# Changing a minibinder against a bacterial antibiotic biosynthesis monooxygenase

The starting design was a 93-residue minibinder that laid its third helix and the preceding loop against a bacterial antibiotic biosynthesis monooxygenase.

Target sequence: MYGLIAKLTAVPNKREELIKILEEGTKNMPGCRSYILAKDAADENVVWVTEIWDRAESHDASLSLATVKDSVARAKPLIAGFEKVAVTNPVGGVGFPSAS

Starting binder: SVEREAQRIYEELEEELEEVLEEAGDDEERFERLAEEVIEREEEKLDRLLERNGIPFGEEEYMQHTIGLQKVLRKAVERLERRLRRRRGLRNQ

Modelled complex:
Amino acid sequence: MYGLIAKLTAVPNKREELIKILEEGTKNMPGCRSYILAKDAADENVVWVTEIWDRAESHDASLSLATVKDSVARAKPLIAGFEKVAVTNPVGGVGFPSAS
Amino acid sequence: SVEREAQRIYEELEEELEEVLEEAGDDEERFERLAEEVIEREEEKLDRLLERNGIPFGEEEYMQHTIGLQKVLRKAVERLERRLRRRRGLRNQ
């Protein structure tokens, strides 16, 4: 499995709008096993994104989906910072999305 | 280099937005419409530059350049907002 942990920093007062856009655009992405958005507890502008994909190629292919492209275009002006914190190979845990 | 070419795109956008600010005057809706056309063109140039240099969407370098371009737009928006605030404040006598 292919995992991503990213830190997004929203333009001031736009974190809620950014979250809404990302939620809408990521609802149906083939190969995505988990896509979790979380507000940072201390920094009001920071959103954490934790993703699990069956394969890296599925993540790459998602960037060509019309819904994802639309969401990225809407999100771009609301993003003041981006950091890919980690690329991982998820292996298990409580709540882990089963491949079966 | 990718950095030099990206900087040229940022400079083009800045120049185009200066023209948009002049053309729009105090008309915020006109500014938004004209600026959207300009930013879409420059974003397309940047996307093509990054793609042909093997910098795919979602990579940190890709996002940093995209954010840099949006920063140029935000500076132009801030200039319009300052202009509008000055207009409202000038006749307070």

In the binder's loop, F57 rested on target L63 and V72, while E59 formed a salt bridge with target K84. Along helix 3, M63 lay against target F82, and Q64 hydrogen-bonded to that strand residue's backbone. Binder T66 met target K76, I67 covered target I79, A80 and G81, Q70 sat on the target's helical K76 and P77, and R74 reached target V11.

All structures and effects on binding here were computed predictions, not measurements.

## 1. E60Q

Swapping glutamate for its neutral amide at the start of helix 3 was predicted to be tolerated. E60 had only grazed target F82, E83 and K84, whereas Q60 lay against F82 and hydrogen-bonded to the backbones of F82 and K84. However, binder Q64 lost its own bond to target F82. The gains and loss may have cancelled, and the starting sequence remained the working design.

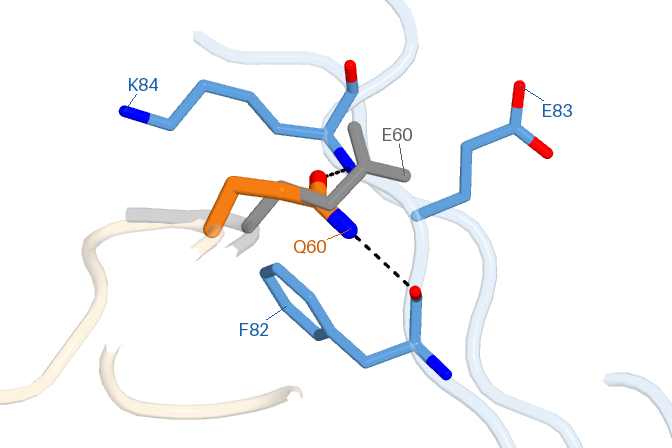
E60Q beside target F82, E83 and K84, with the old side chain gray, the new one orange and target residues blue. Throughout, dashed lines are the polar contacts of just the one model drawn; the text counts only contacts that most of the models share.

## 2. E59L

With leucine at loop position 59, the variant was predicted to bind worse. The glutamate had paired with target K84, something a hydrocarbon side chain cannot do. Losing that salt bridge was a plausible cause, although the variant could not be placed reliably enough to tell.

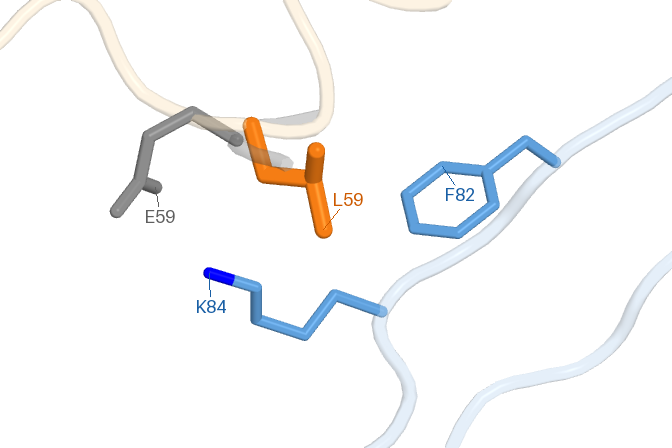
E59L near target F82 and K84, with the variant overlaid on the earlier design's pose.

## 3. T66M

The modelled interface held level when methionine replaced threonine in helix 3. Both side chains leaned on target K76, and the longer one found no additional partner. Extra reach apparently offered little here, so T66 stayed.

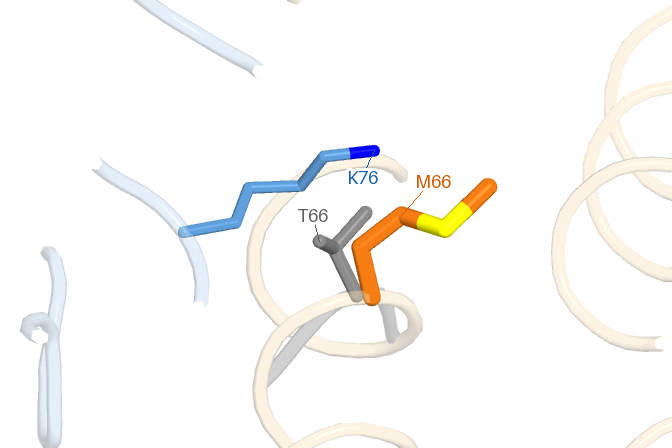
T66M next to target K76.

## 4. E60R

Reversing the charge at binder position 60 was predicted to be damaging. E60 had sat at the fringe of target F82, E83 and K84, and the arginine variant had no dependable pose. Repulsion from K84 could explain why a positive side chain fared worse than either glutamate or neutral glutamine.

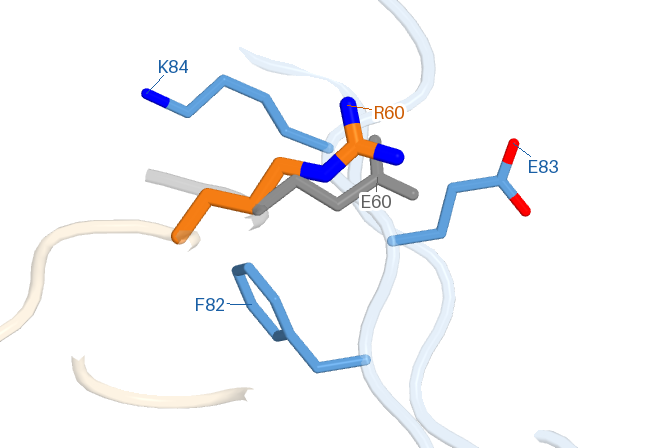
E60R alongside target F82, E83 and K84.

## 5. E59D and R74N

The modelled interface deteriorated when these two side chains were shortened. Binder E59 had bridged to target K84 and R74 had touched target V11, but their replacements could not be located with confidence. Aspartate keeps the charge with one methylene less reach, while asparagine lacks arginine's long aliphatic stem. Either loss, or both, might have mattered.

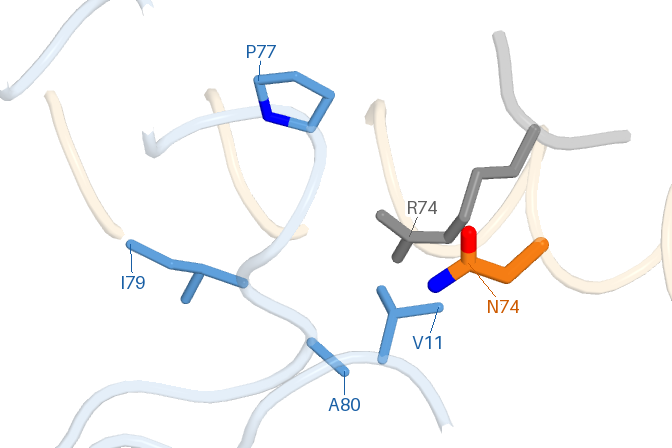
R74N, one of the two changes, with target V11, P77, I79 and A80.

## 6. E43F

A phenylalanine on helix 2 left predicted binding about the same. E43 had no consistent target partner, whereas F43 settled against target K76 and P77. Binder D47 gained a salt bridge and Y62 a hydrogen bond to K76, and Q70 reached target V11. Meanwhile, the links from E59 to target K84 and from Q64 to target F82 disappeared. This looked like a trade between two parts of the site, and it was not kept.

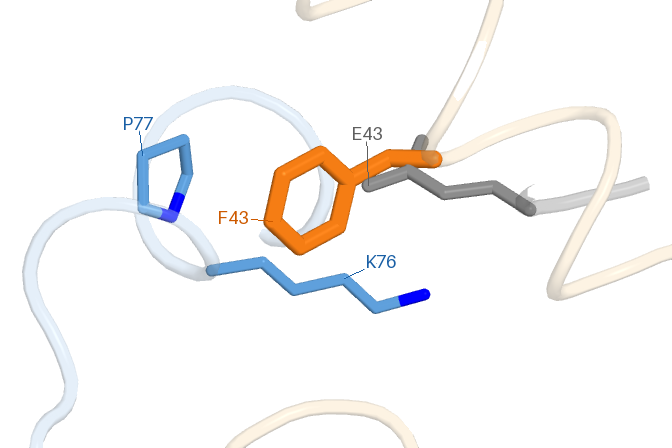
E43F with target K76 and P77.

## 7. F57L

Leucine in place of the loop's phenylalanine was predicted to be tolerated. The ring had rested on target L63 and V72, while the smaller leucine only brushed those two and K69. That suggested the ring's packing contributed little in this setting. The working design retained F57.

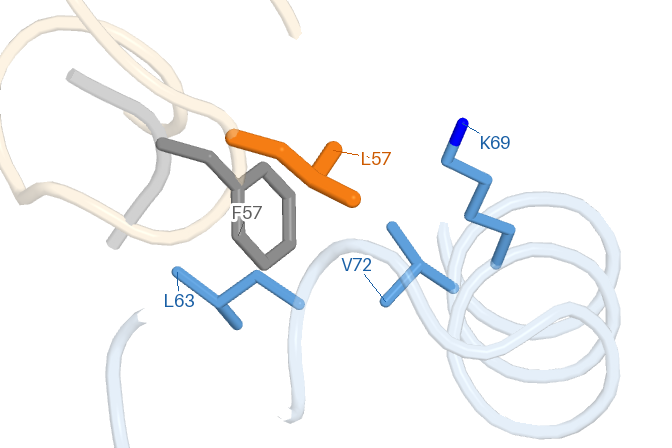
F57L among target L63, K69 and V72.

## 8. G68P

Proline at position 68, within helix 3, was predicted to bind far better, and it entered the working design. Neither glycine nor proline made steady contact with the target. Elsewhere, binder E60 came to rest on target K84, Y62 gained a hydrogen bond to target K76, and E59 moved near the similarly charged target D60.

The effect therefore seemed indirect. Glycine is flexible, whereas proline restricts the backbone and often bends a helix, which may have presented the neighbouring side chains more favorably. The contacts alone did not explain so large a gain.

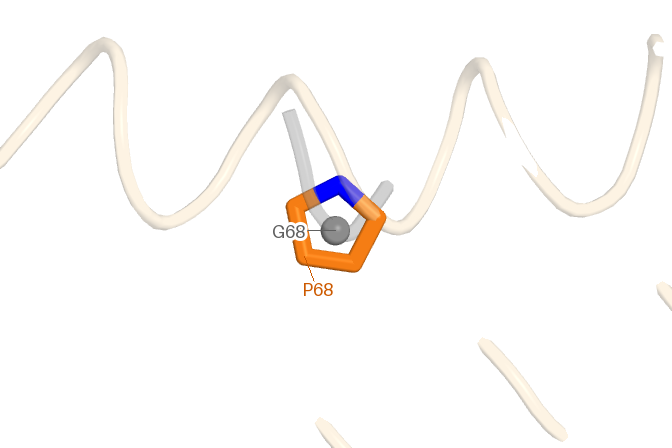
G68P in the binder, with no target residue near enough to be drawn.

## 9. Q70P

A second proline, two residues along, made the modelled interface deteriorate sharply. Q70 had lain across target K76 and P77, and no trustworthy pose emerged for the variant. Unlike the change at 68, this one removed a contacting side chain, and it may also have distorted a helix that already held one proline.

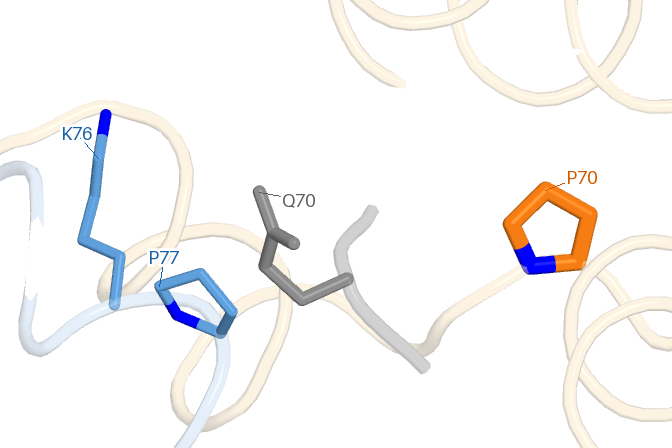
Q70P by target K76 and P77, with the variant superimposed on the earlier design's pose.

## 10. E60Q

Tried again with P68 present, glutamine at 60 was predicted to bind worse. E60 by now lay against target F82 and K84 and hydrogen-bonded to the K84 backbone, and Q60 merely reproduced those contacts. Binder Q64 again lost its bond to the target F82 backbone. The change seemed to carry the same cost as in variant 1, this time with nothing gained in return.

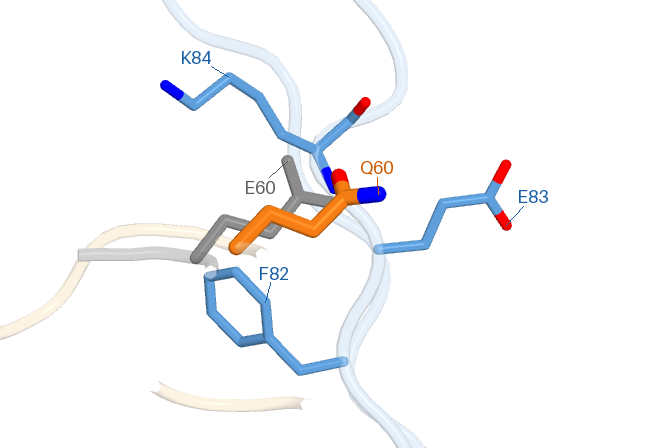
E60Q in the P68 design, with target F82, E83 and K84.

## 11. G58L

Giving loop position 58 a leucine side chain was predicted to be severely damaging. The glycine had skimmed target L63, whereas leucine pressed on target V72. Binder F57 lost its contact with V72, E60 lost its bond to the target K84 backbone, and E59 moved away from target D60. Leucine may have displaced its neighbour or disfavored a loop shape that needed glycine's flexibility.

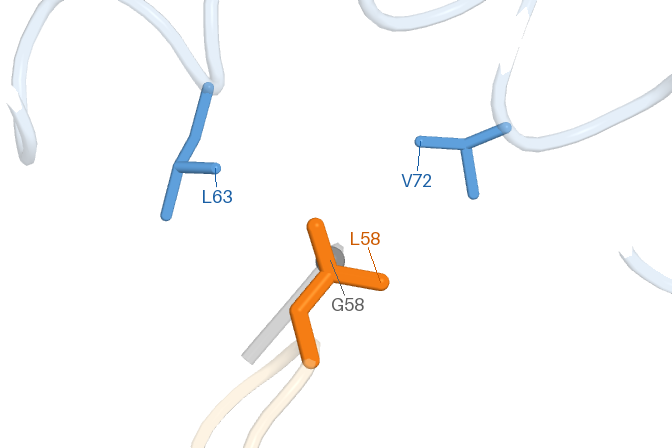
G58L near target L63 and V72.

## 12. E59R and Y62D

This pair was predicted to bind far worse. Binder E59 had touched target L63 close to target D60, and Y62 had hydrogen-bonded to target K76. On paper both replacements offered complementary charges, yet the variant's placement was uncertain. Aspartate may have been a poor substitute for the much longer tyrosine, though the two changes could not be separated.

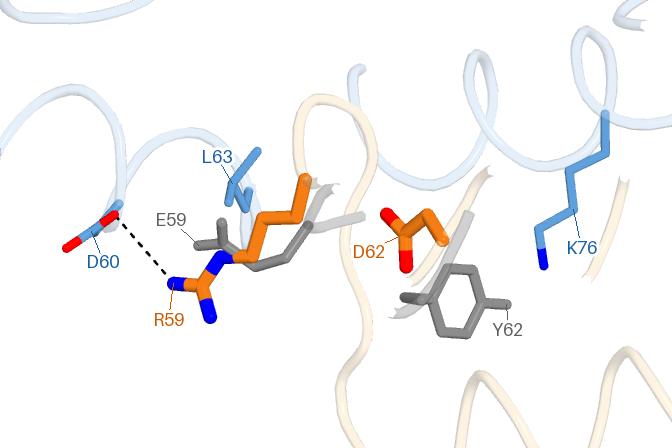
E59R and Y62D with target D60, L63 and K76.

## 13. E59V and Y62D

The modelled interface also deteriorated greatly when valine accompanied the aspartate. Valine removed the negative charge near target D60 and could in principle have suited target L63, but no reliable pose showed what it did. Both this variant and the previous one lacked the tyrosine that bonded to target K76, casting suspicion on Y62D without isolating it.

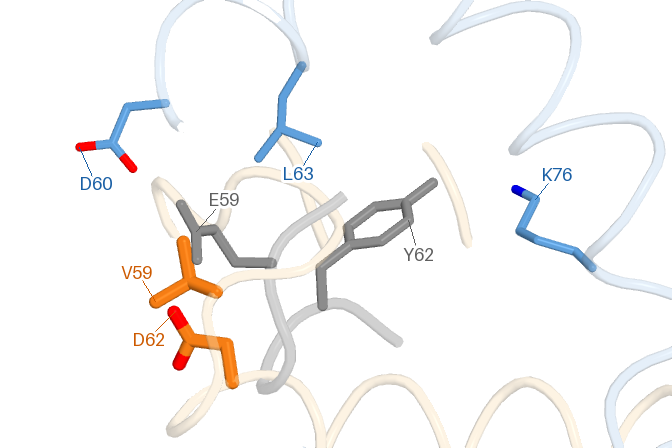
E59V and Y62D laid over the earlier design's pose, beside target D60, L63 and K76.

## 14. F57Y

Adding a hydroxyl to the loop's aromatic ring was predicted to be advantageous. In the working design, F57 had rested on target K69 and V72. Tyrosine preserved both contacts and added a hydrogen bond to the backbone of target A73, while binder Y62 gained packing against target K76. Keeping the ring while supplying a polar tip plausibly suited this helical surface, and Y57 was carried forward with P68.

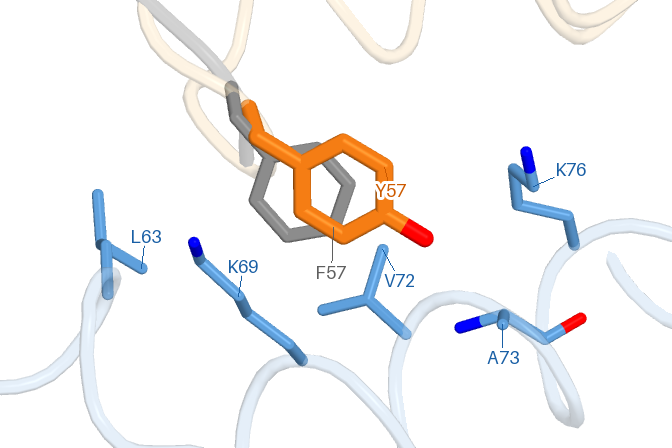
F57Y amid target L63, K69, V72, A73 and K76.

## 15. E59S and Q70F

The modelled interface improved with these two changes, and both joined the working design. Serine only grazed target L63, where glutamate had packed, but it removed the negative charge beside target D60. F70 covered target K76 and P77 as glutamine had, offering a broader nonpolar face to the lysine stem and proline ring.

Binder E60 also gained a salt bridge with target K84, and M63 gained contact with target K76. Charge relief, better packing or both could have been responsible.

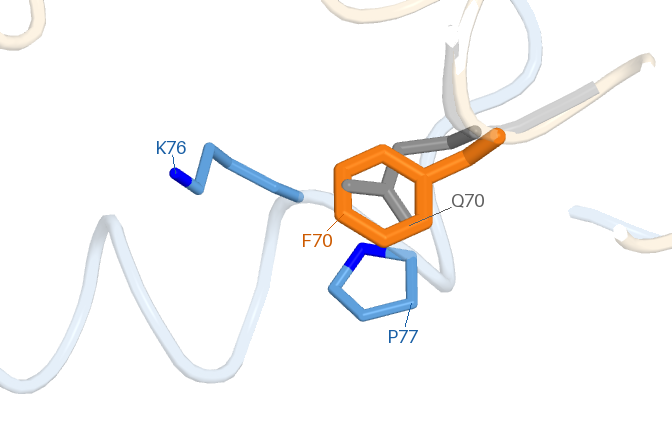
Q70F, one of the two changes, against target K76 and P77.

## 16. Y57V and Y62D

Replacing both tyrosines was predicted to be highly damaging. V57 still touched target V72 but no longer reached K69. D62 formed a salt bridge with target K76 in place of tyrosine's hydrogen bond and packing, while binder E43 lost the bridge it had by then made to that lysine. One ion pair thus replaced another as two aromatic surfaces vanished, probably a poor exchange, though neither change could be blamed alone.

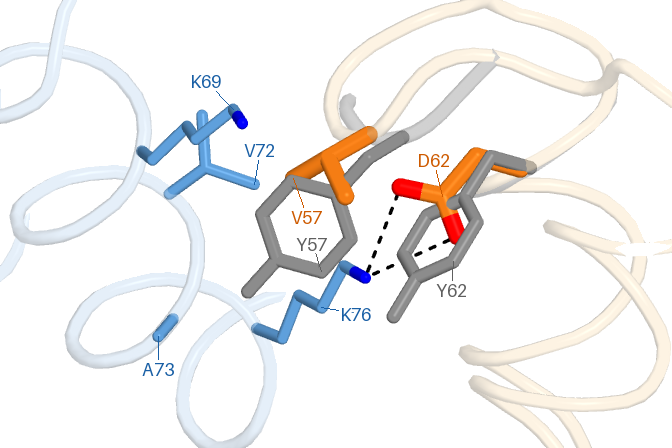
Y57V and Y62D with target K69, V72, A73 and K76.

## 17. F70L

Leucine at binder position 70 was predicted to bind worse. Phenylalanine had spanned target K76 and P77, whereas leucine reached only K76. Since even the original glutamine had touched both, coverage of P77 seemed to matter beyond simple hydrophobicity. F70 stayed.

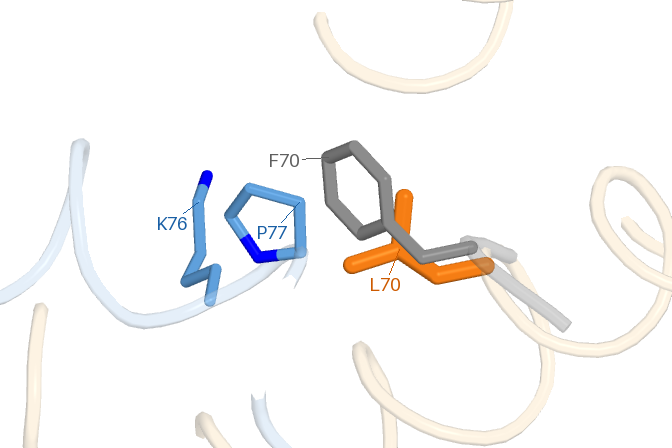
F70L beside target K76 and P77.

## The final design and what the target favors

The best design was variant 15, which carried F57Y, E59S, G68P and Q70F. It had a confidently modelled interface and was predicted to bind far better than the start.

Final binder: SVEREAQRIYEELEEELEEVLEEAGDDEERFERLAEEVIEREEEKLDRLLERNGIPYGSEEYMQHTIPLFKVLRKAVERLERRLRRRRGLRNQ

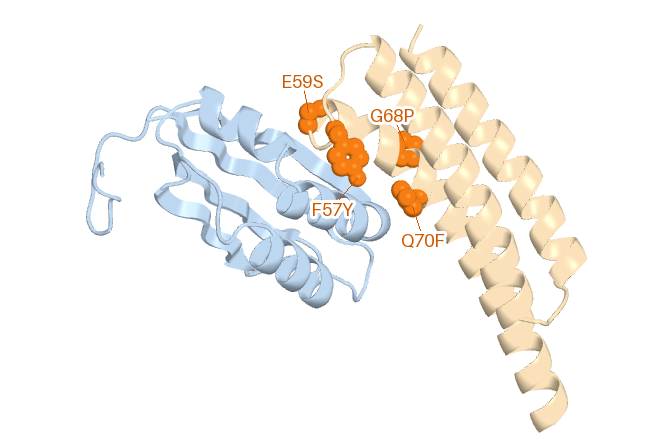
The whole final complex, with the target pale blue, the binder pale orange and side chains differing from the start as orange spheres.

The predictions favored a binder that surrounded target K76. Binder E43 supplied a salt bridge, Y62 a hydrogen bond and packing, and M63, T66 and F70 further packing. Aromatic side chains suited this helical part of the target, with tyrosine at 57 over K69 and V72 and phenylalanine at 70 extending to P77. The bond from Y57 to target A73 was absent from the final model, so its lasting value was uncertain.

Along the target strand, the models favored glutamate at binder position 60 to pair with K84, with binder Q64 bonding to the backbone of target F82. Binder I67 on target I79 to G81 and R74 on target V11 completed the interface, though neither was changed alone. Behind these contacts, proline at 68 gave the largest predicted gain, probably by shaping the helix.

The predictions argued against arginine at binder position 60, or glutamine there once P68 was present, and against leucine at 58 and proline or leucine at 70. Every pair containing Y62D also fared far worse. Position 59 appeared to depend on its surroundings: glutamate was favored while it reached target K84, but once it lay beside target D60, a small neutral serine was part of the best predicted design.